User: The target is a Crp/Fnr family transcriptional regulator from Alphaproteobacteria: MRGGSVGMSQQQTIGSLAGCELLKGLPEAEVATLERRCTWRRFKNGEQVLDRNSDSRDVMFVVEGQVQIVNYSTSGREIAYATVRQGGYFGELAAIDGLPRSASAVAQGTCVLAQIAPQVFMDFVISRPEASMALLHRLAKIIRTCDERIMDLSTLGAVQRVYLELLRLAEADPVTPETWVIYPLPTQSNIAARASTTRETVARVISQLSQEGLVKKKGKSLYIWDRDALAIRADKLTTPELTPR

The starting design is a 69-residue minibinder: SRRPRTPEEERLRREIRELAEEIVDAVVEGDEERGDELWRQMWERLRRLGSGSPYALFRFVVRILAARV

In silico complex, binder last:
């Protein structure tokens, strides 16, 4: 009995898309036709749901659980771009434009996903005004977020250079070896020149690090409480995107 | 074989293009109800035309949207 419910019918079980936001307001009968065309998949915590190298352009609805959209730095660290929660969907860009996937997806906790062929998804959505408009609004939001990210990448390139210069200037404190110190602390203008950026950017970076408790200015010294955290921040800023100068 | 388009086919294609522009206006303005109605009208004309690609039309709407935002 127990084995039969686990092994024999799980992938053949038709699930429910009732909670999916894209399908909100559509008649139950229409949603049911889509439900029957889905491949229903269950994933354990940490399982890869979607590999960026996959040829698949299928769209995934998150019916239970949640999924992180991820990529990996050149150092092998996982970078999480987004979380897709229950009722959401992902993978739709490849269905819309036919281009390869740009990221992987990993299950957080136990997940149930409904997988649908790109043609079936697009045919269902395009013929239904409410679904089409919801998808267009989502795309508009993505485009605006990308514009903001372009601005951030320009700023973060300069920020990365400041982090790297601070790391180069730091030496281990002879009294407290876990603590790193810059002494004497150069002027912000001098740091800016070394990092090929502006004094204002240096001031902003140091102020932000101080607010976060990672550094503390005392007299002519800058104490770095957690050098590894600073190095991780510098690495994250360099790994997936080119930073224009 | 490839034949010349009829006057009705030409008119439907022109109307579809015009509706696509209005749909993008509705998206930018946040007018969901108007957008739904315009989409319904555009879809009806595509069905009458019979020869259009729904995928190509959707991508055309997306290109107009991208130029606007």

What is the site like?

Expert: It is a helical surface. The target's Ile96, Met122, Ile126, Pro129, Met133, Leu135, Leu136, Leu139, Ala140 and Ile143 form a nonpolar stretch, accompanied by polar residues such as Asp123, Glu130, Ser132, His137 and Arg144. The starting binder has no reliable placement on the target. All structures and binding changes here are computed predictions, not experimental observations. Each step is compared with the parent, meaning the best design so far.

User: What does V62G do, in the binder's third helix?

Expert: With the parent's placement uncertain, Val62 has no assignable partner. Predicted binding is weaker after the swap, and the placement stays uncertain. Glycine removes a nonpolar side chain and tends to loosen helices, either of which could explain the loss.

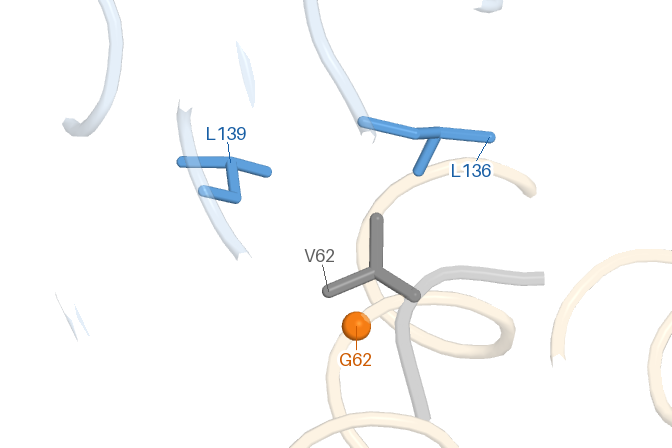
V62G beside target Leu136 and Leu139, with the old side chain in gray, the new one in orange and target residues in blue. Only one of the repeated predictions is pictured each time, with dashes for its possible hydrogen bonds; the description keeps to bonds found in a majority of the models.

User: And V61Y, next door?

Expert: The binder's Val61 likewise has no dependable contacts. The variant is inferior by the score. Tyrosine may be too bulky here, but there is no trustworthy pose to test that idea against.

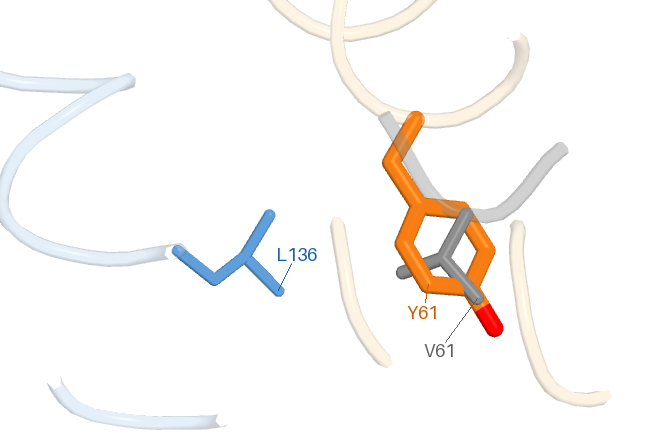
V61Y with target Leu136.

User: What about R40L together with P54A?

Expert: Arg40 is in the binder's second helix and Pro54 in its third, neither with known partners yet. The pair is predicted to be harmful. The pose remains unresolved, so contacts offer no explanation, and neither swap can be blamed alone.

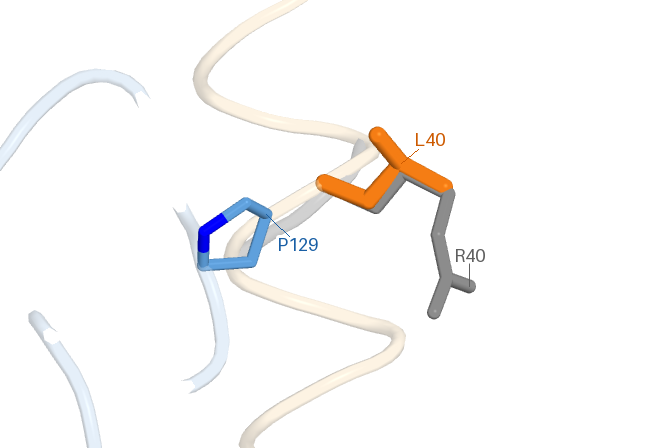
R40L with target Pro129, the old binder laid onto the new pose.

User: How does F58Y fare?

Expert: Phe58, in the binder's third helix, cannot yet be placed against the target. Predicted binding is about the same, and the parent stays. The added hydroxyl does not settle the pose.

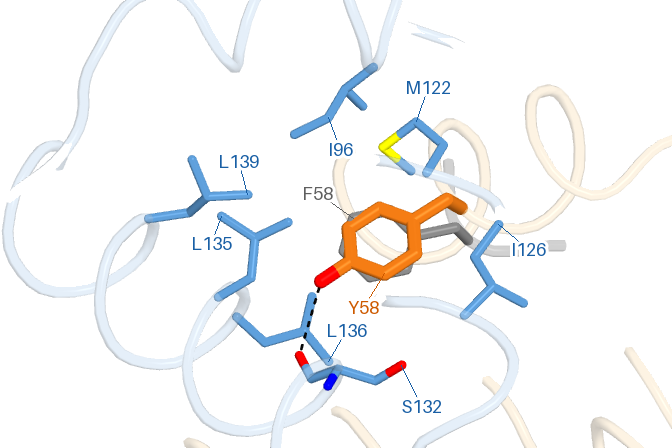
F58Y among target residues including Ile96, Met122, Ile126 and Leu136.

User: What happens with V27Q, in the first helix?

Expert: What the binder's Val27 touches is unclear at this stage. The variant is expected to be a weaker binder, and it too lacks a definite position. Trading a compact nonpolar group for a longer polar one may cost hydrophobic packing.

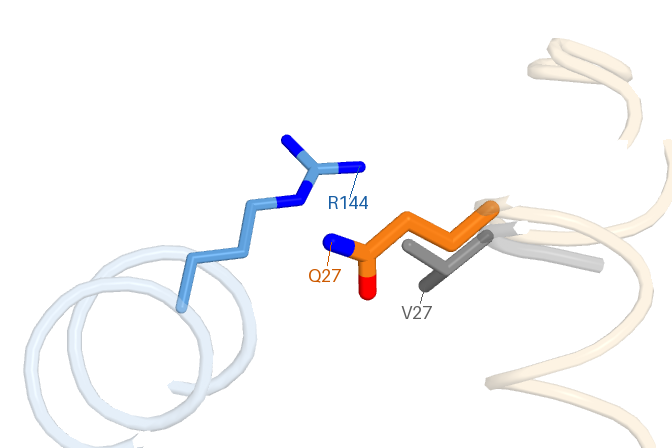
V27Q with target Arg144, the old binder laid onto the new pose.

User: And Y55H?

Expert: Tyr55 lies early in the binder's third helix, without reliable contacts. Predicted binding is stronger, so this variant becomes the parent. The binder now takes a defined position, with His55 resting against the target's Met122 and Ile126. The smaller ring plausibly fits this edge of the nonpolar stretch better, while still offering polar atoms to its surroundings.

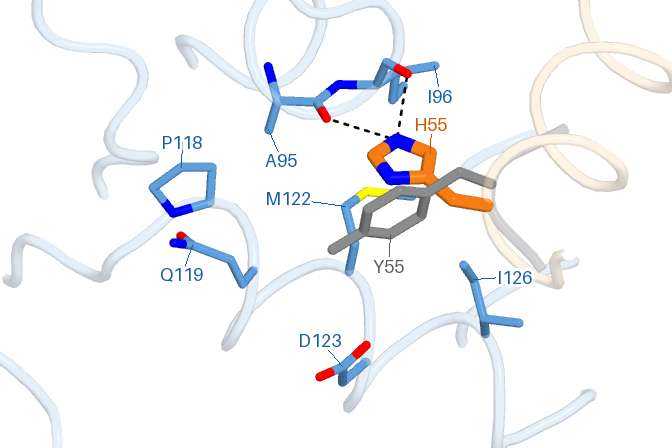
Y55H with target residues including Gln119, Met122, Asp123 and Ile126.

User: On that parent, what do I23M and H55N do together?

Expert: The binder's Ile23, in the first helix, touches target Met133, while His55 meets target Met122 and Ile126. The pair is predicted to destabilize the complex and is dropped. The pose becomes uncertain again. Asparagine lacks the ring surface of histidine, and methionine is more flexible than isoleucine, but their effects cannot be separated.

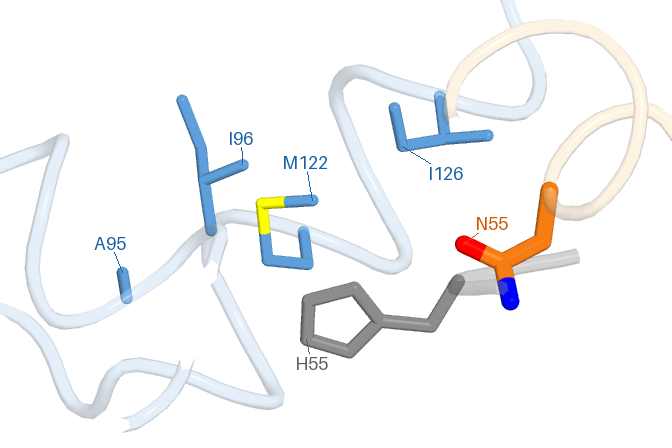
H55N with target Ala95, Ile96, Met122 and Ile126.

User: What about V27A with G35K?

Expert: In this parent, Val27 nestles against the target's Met133, Leu136 and His137, and Gly35, in the binder's second helix, just grazes that methionine. Predicted binding is far weaker, with no dependable pose. Alanine may leave a gap, and lysine may crowd a spot where the chains come close. Either or both could be responsible.

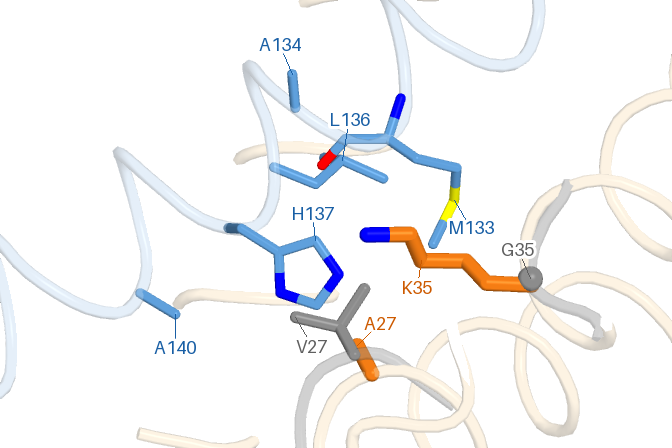
V27A and G35K near target Met133, Leu136 and His137, the variant laid onto the earlier design's pose.

User: How does V61E turn out?

Expert: The binder's Val61 leans on target Leu136. The swap is predicted to be very harmful, and the binder loses its defined position. Glutamate would put a charge against a hydrocarbon side chain, probably giving up water with nothing to pair with in return. Along with the tyrosine result, this suggests a need for something compact and nonpolar.

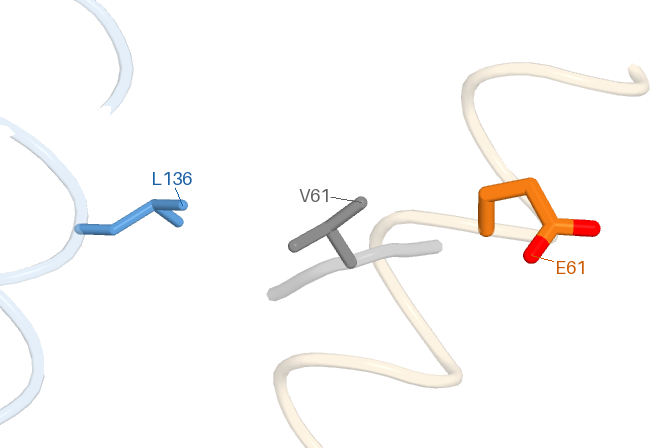
V61E with target Leu136, the variant laid onto the earlier design's pose.

User: And L65I?

Expert: Leu65, further along the binder's third helix, covers target Leu136 and Ala140. The variant is far inferior by the score and cannot be placed reliably. Isoleucine has the same atoms as leucine but branches nearer the backbone, which alters its shape and suits a helix less well. Being hydrophobic is apparently not enough here.

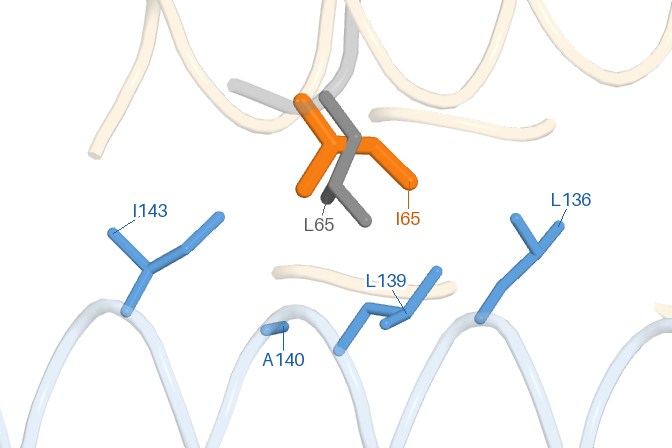
L65I with target Leu136, Leu139, Ala140 and Ile143.

User: What does D36A do?

Expert: Asp36, in the binder's second helix, lies against target Glu130, bringing negative charges together. Predicted binding is far stronger, and the swap joins Y55H in the parent. Ala36 fits against target Pro129 and Glu130. Elsewhere, binder Glu32 reaches target His137, while binder Ile23 and Pro54 lose touch with target Met133 and Ile126, respectively. Relief of charge repulsion is the likely reason, perhaps helped by alanine's preference for helices.

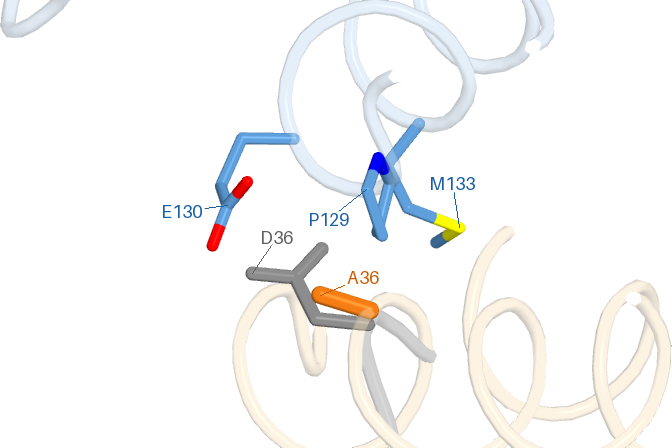
D36A with target Pro129, Glu130 and Met133.

User: What about E32L plus W43M, both in the second helix?

Expert: The binder's Glu32 contacts target His137, and its Trp43 lies on target Ile126 and Ser127. The pair is predicted to stabilize the complex, and both swaps are carried forward. Leu32 spans target Met133 and His137, Met43 only brushes Ile126, and binder Ile23 regains Met133. Leucine may add nonpolar coverage, or removing the bulky tryptophan may let the helices seat better. This step alone cannot say which.

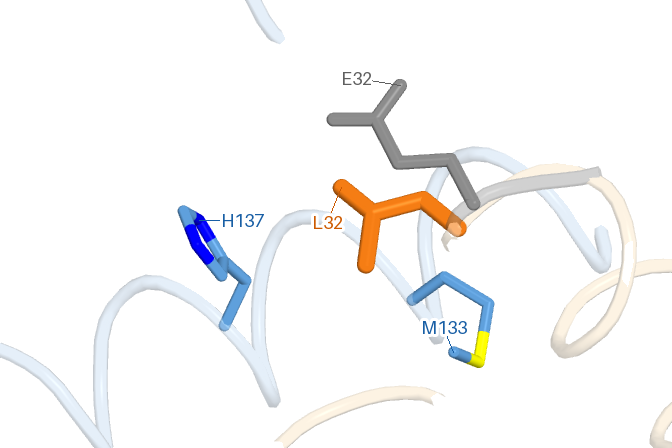
E32L with target Met133 and His137.

User: How does F58Y behave in this parent?

Expert: Phe58 now occupies a pocket formed by the target's Ile96, Met122, Ile126, Ser132, Leu135 and Leu136. The swap is predicted to be harmless but no real help, so phenylalanine stays. Tyr58 keeps those neighbors, adds target Val125 and hydrogen bonds to the backbone of Ser132, while binder Pro54 returns to Ile126. The new bond may only repay the cost of burying a hydroxyl.

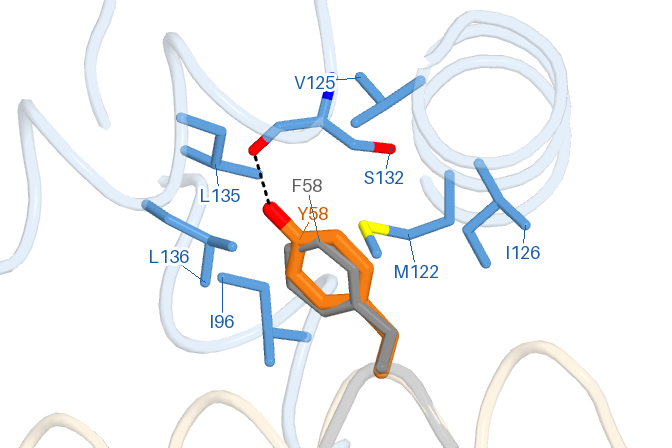
F58Y with target residues including Met122, Val125, Ile126 and Ser132.

User: And R40F?

Expert: The binder's Arg40 rests on target Pro129 and forms a salt bridge with Glu130. The variant is about level by the score and is not kept. Phe40 makes only glancing contact with Pro129. Binder Trp39 gains a hydrogen bond to target Ser132, which binder Phe58 no longer touches. The salt bridge seems dispensable, perhaps because water competes for the charges or the other shifts compensate.

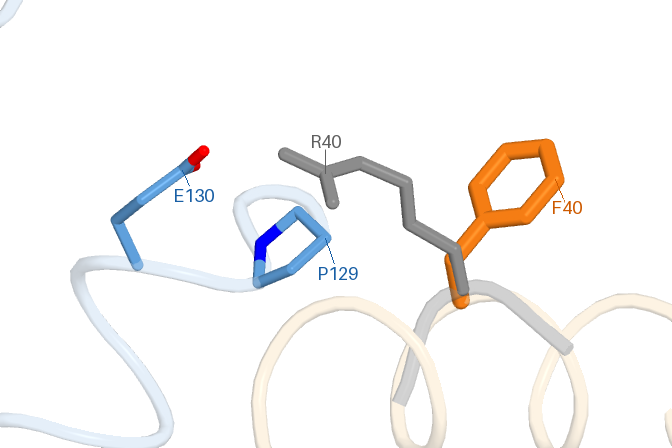
R40F with target Pro129 and Glu130.

User: What does E8A do?

Expert: Glu8, in the binder's first helix, has no lasting contact with the target. Predicted binding is essentially unchanged, and the parent stands. Ala8 finds no partner either, as expected for a position away from the interface.

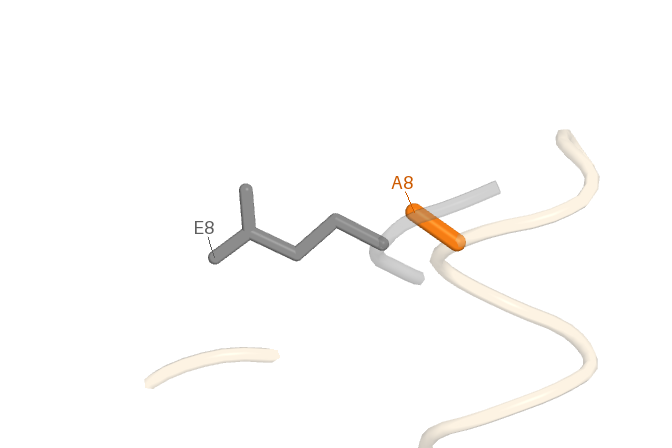
E8A, with no target residue close enough to be drawn.

User: What if L32E restores the glutamate?

Expert: The binder's Leu32 lies across target Met133 and His137. The reversal is predicted to be neutral, so leucine remains. Glu32 holds on to His137 alone, binder Ile23 loses Met133, and binder Met43 settles more fully on target Ile126. Since this variant keeps W43M without E32L and does about as well, the earlier gain probably owes more to W43M.

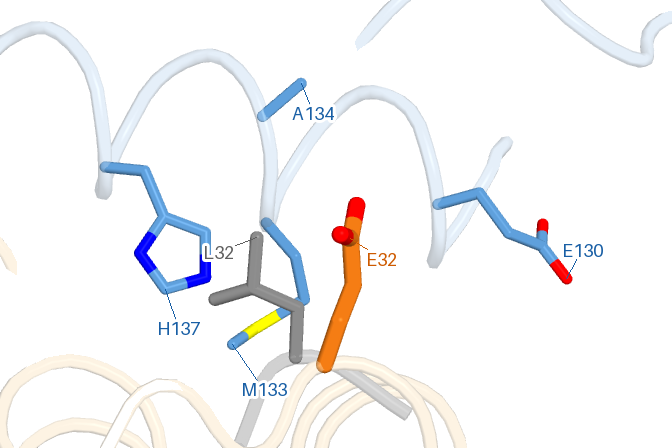
L32E with target Glu130, Met133, Ala134 and His137.

User: And L32V?

Expert: This again replaces the leucine touching target Met133 and His137. The variant is expected to bind about as well, and the parent is retained. The shorter Val32 scarcely reaches Met133, and binder Ile23 loses its contact there. With leucine, glutamate and valine so similar in outcome, packing at this position appears to add little.

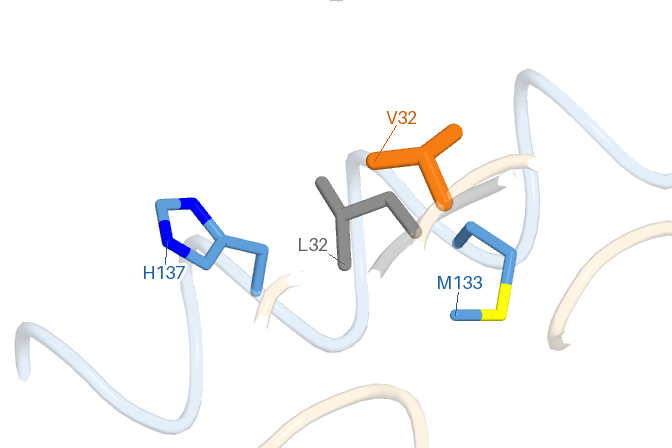
L32V with target Met133 and His137.

User: What happens with F58E?

Expert: The binder's Phe58 fills the pocket lined by target Ile96, Met122, Ile126, Ser132, Leu135 and Leu136. The swap is predicted to destabilize the complex severely, and no credible pose remains. Glutamate probably leaves the pocket underfilled while forcing a charge into oily surroundings. Tyrosine, which was tolerated, keeps the ring and carries no charge.

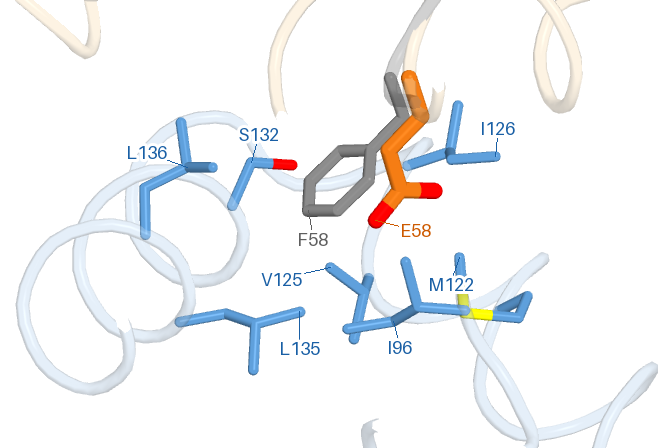
F58E among target residues including Ile96, Met122, Ile126 and Leu135.

User: Which design is best overall?

Expert: It is the one carrying Y55H, D36A, E32L and W43M: SRRPRTPEEERLRREIRELAEEIVDAVVEGDLERGAELWRQMMERLRRLGSGSPHALFRFVVRILAARV

Its predicted binding is far stronger than that of the starting design, and its interface is modelled with confidence.

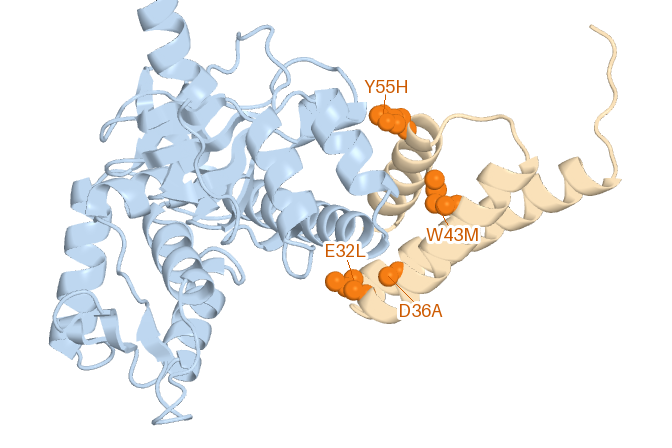
The whole final complex, with the target in pale blue, the binder in pale orange and side chains that differ from the start as orange spheres.

User: What does this target want from a binder?

Expert: The predictions favor a closely fitted nonpolar face. At its center is an aromatic ring at binder position 58, with Val27, Val61 and Leu65 gathered around target Leu136. Binder Trp39 also meets that leucine and hydrogen bonds to the backbone of target Ile126, though no swap tests it. The binder's Ile23, Arg59, Val62 and Val69 extend the face to target Met133, Ile96, Leu139 and Ile143, respectively.

Around this core, the predictions favor a small uncharged residue at binder position 36, opposite target Glu130, and histidine at 55, which in the best design hydrogen bonds to target Asp123 and touches Ile126. Methionine is probably preferable to tryptophan at 43, while positions 8, 32 and 40 tolerate the single swaps tried.

They argue against a negative charge at binder positions 36, 58 or 61, and against glutamine at 27, tyrosine at 61, glycine at 62 and isoleucine at 65. In the modelled core, a side chain needs the right shape as well as nonpolar character.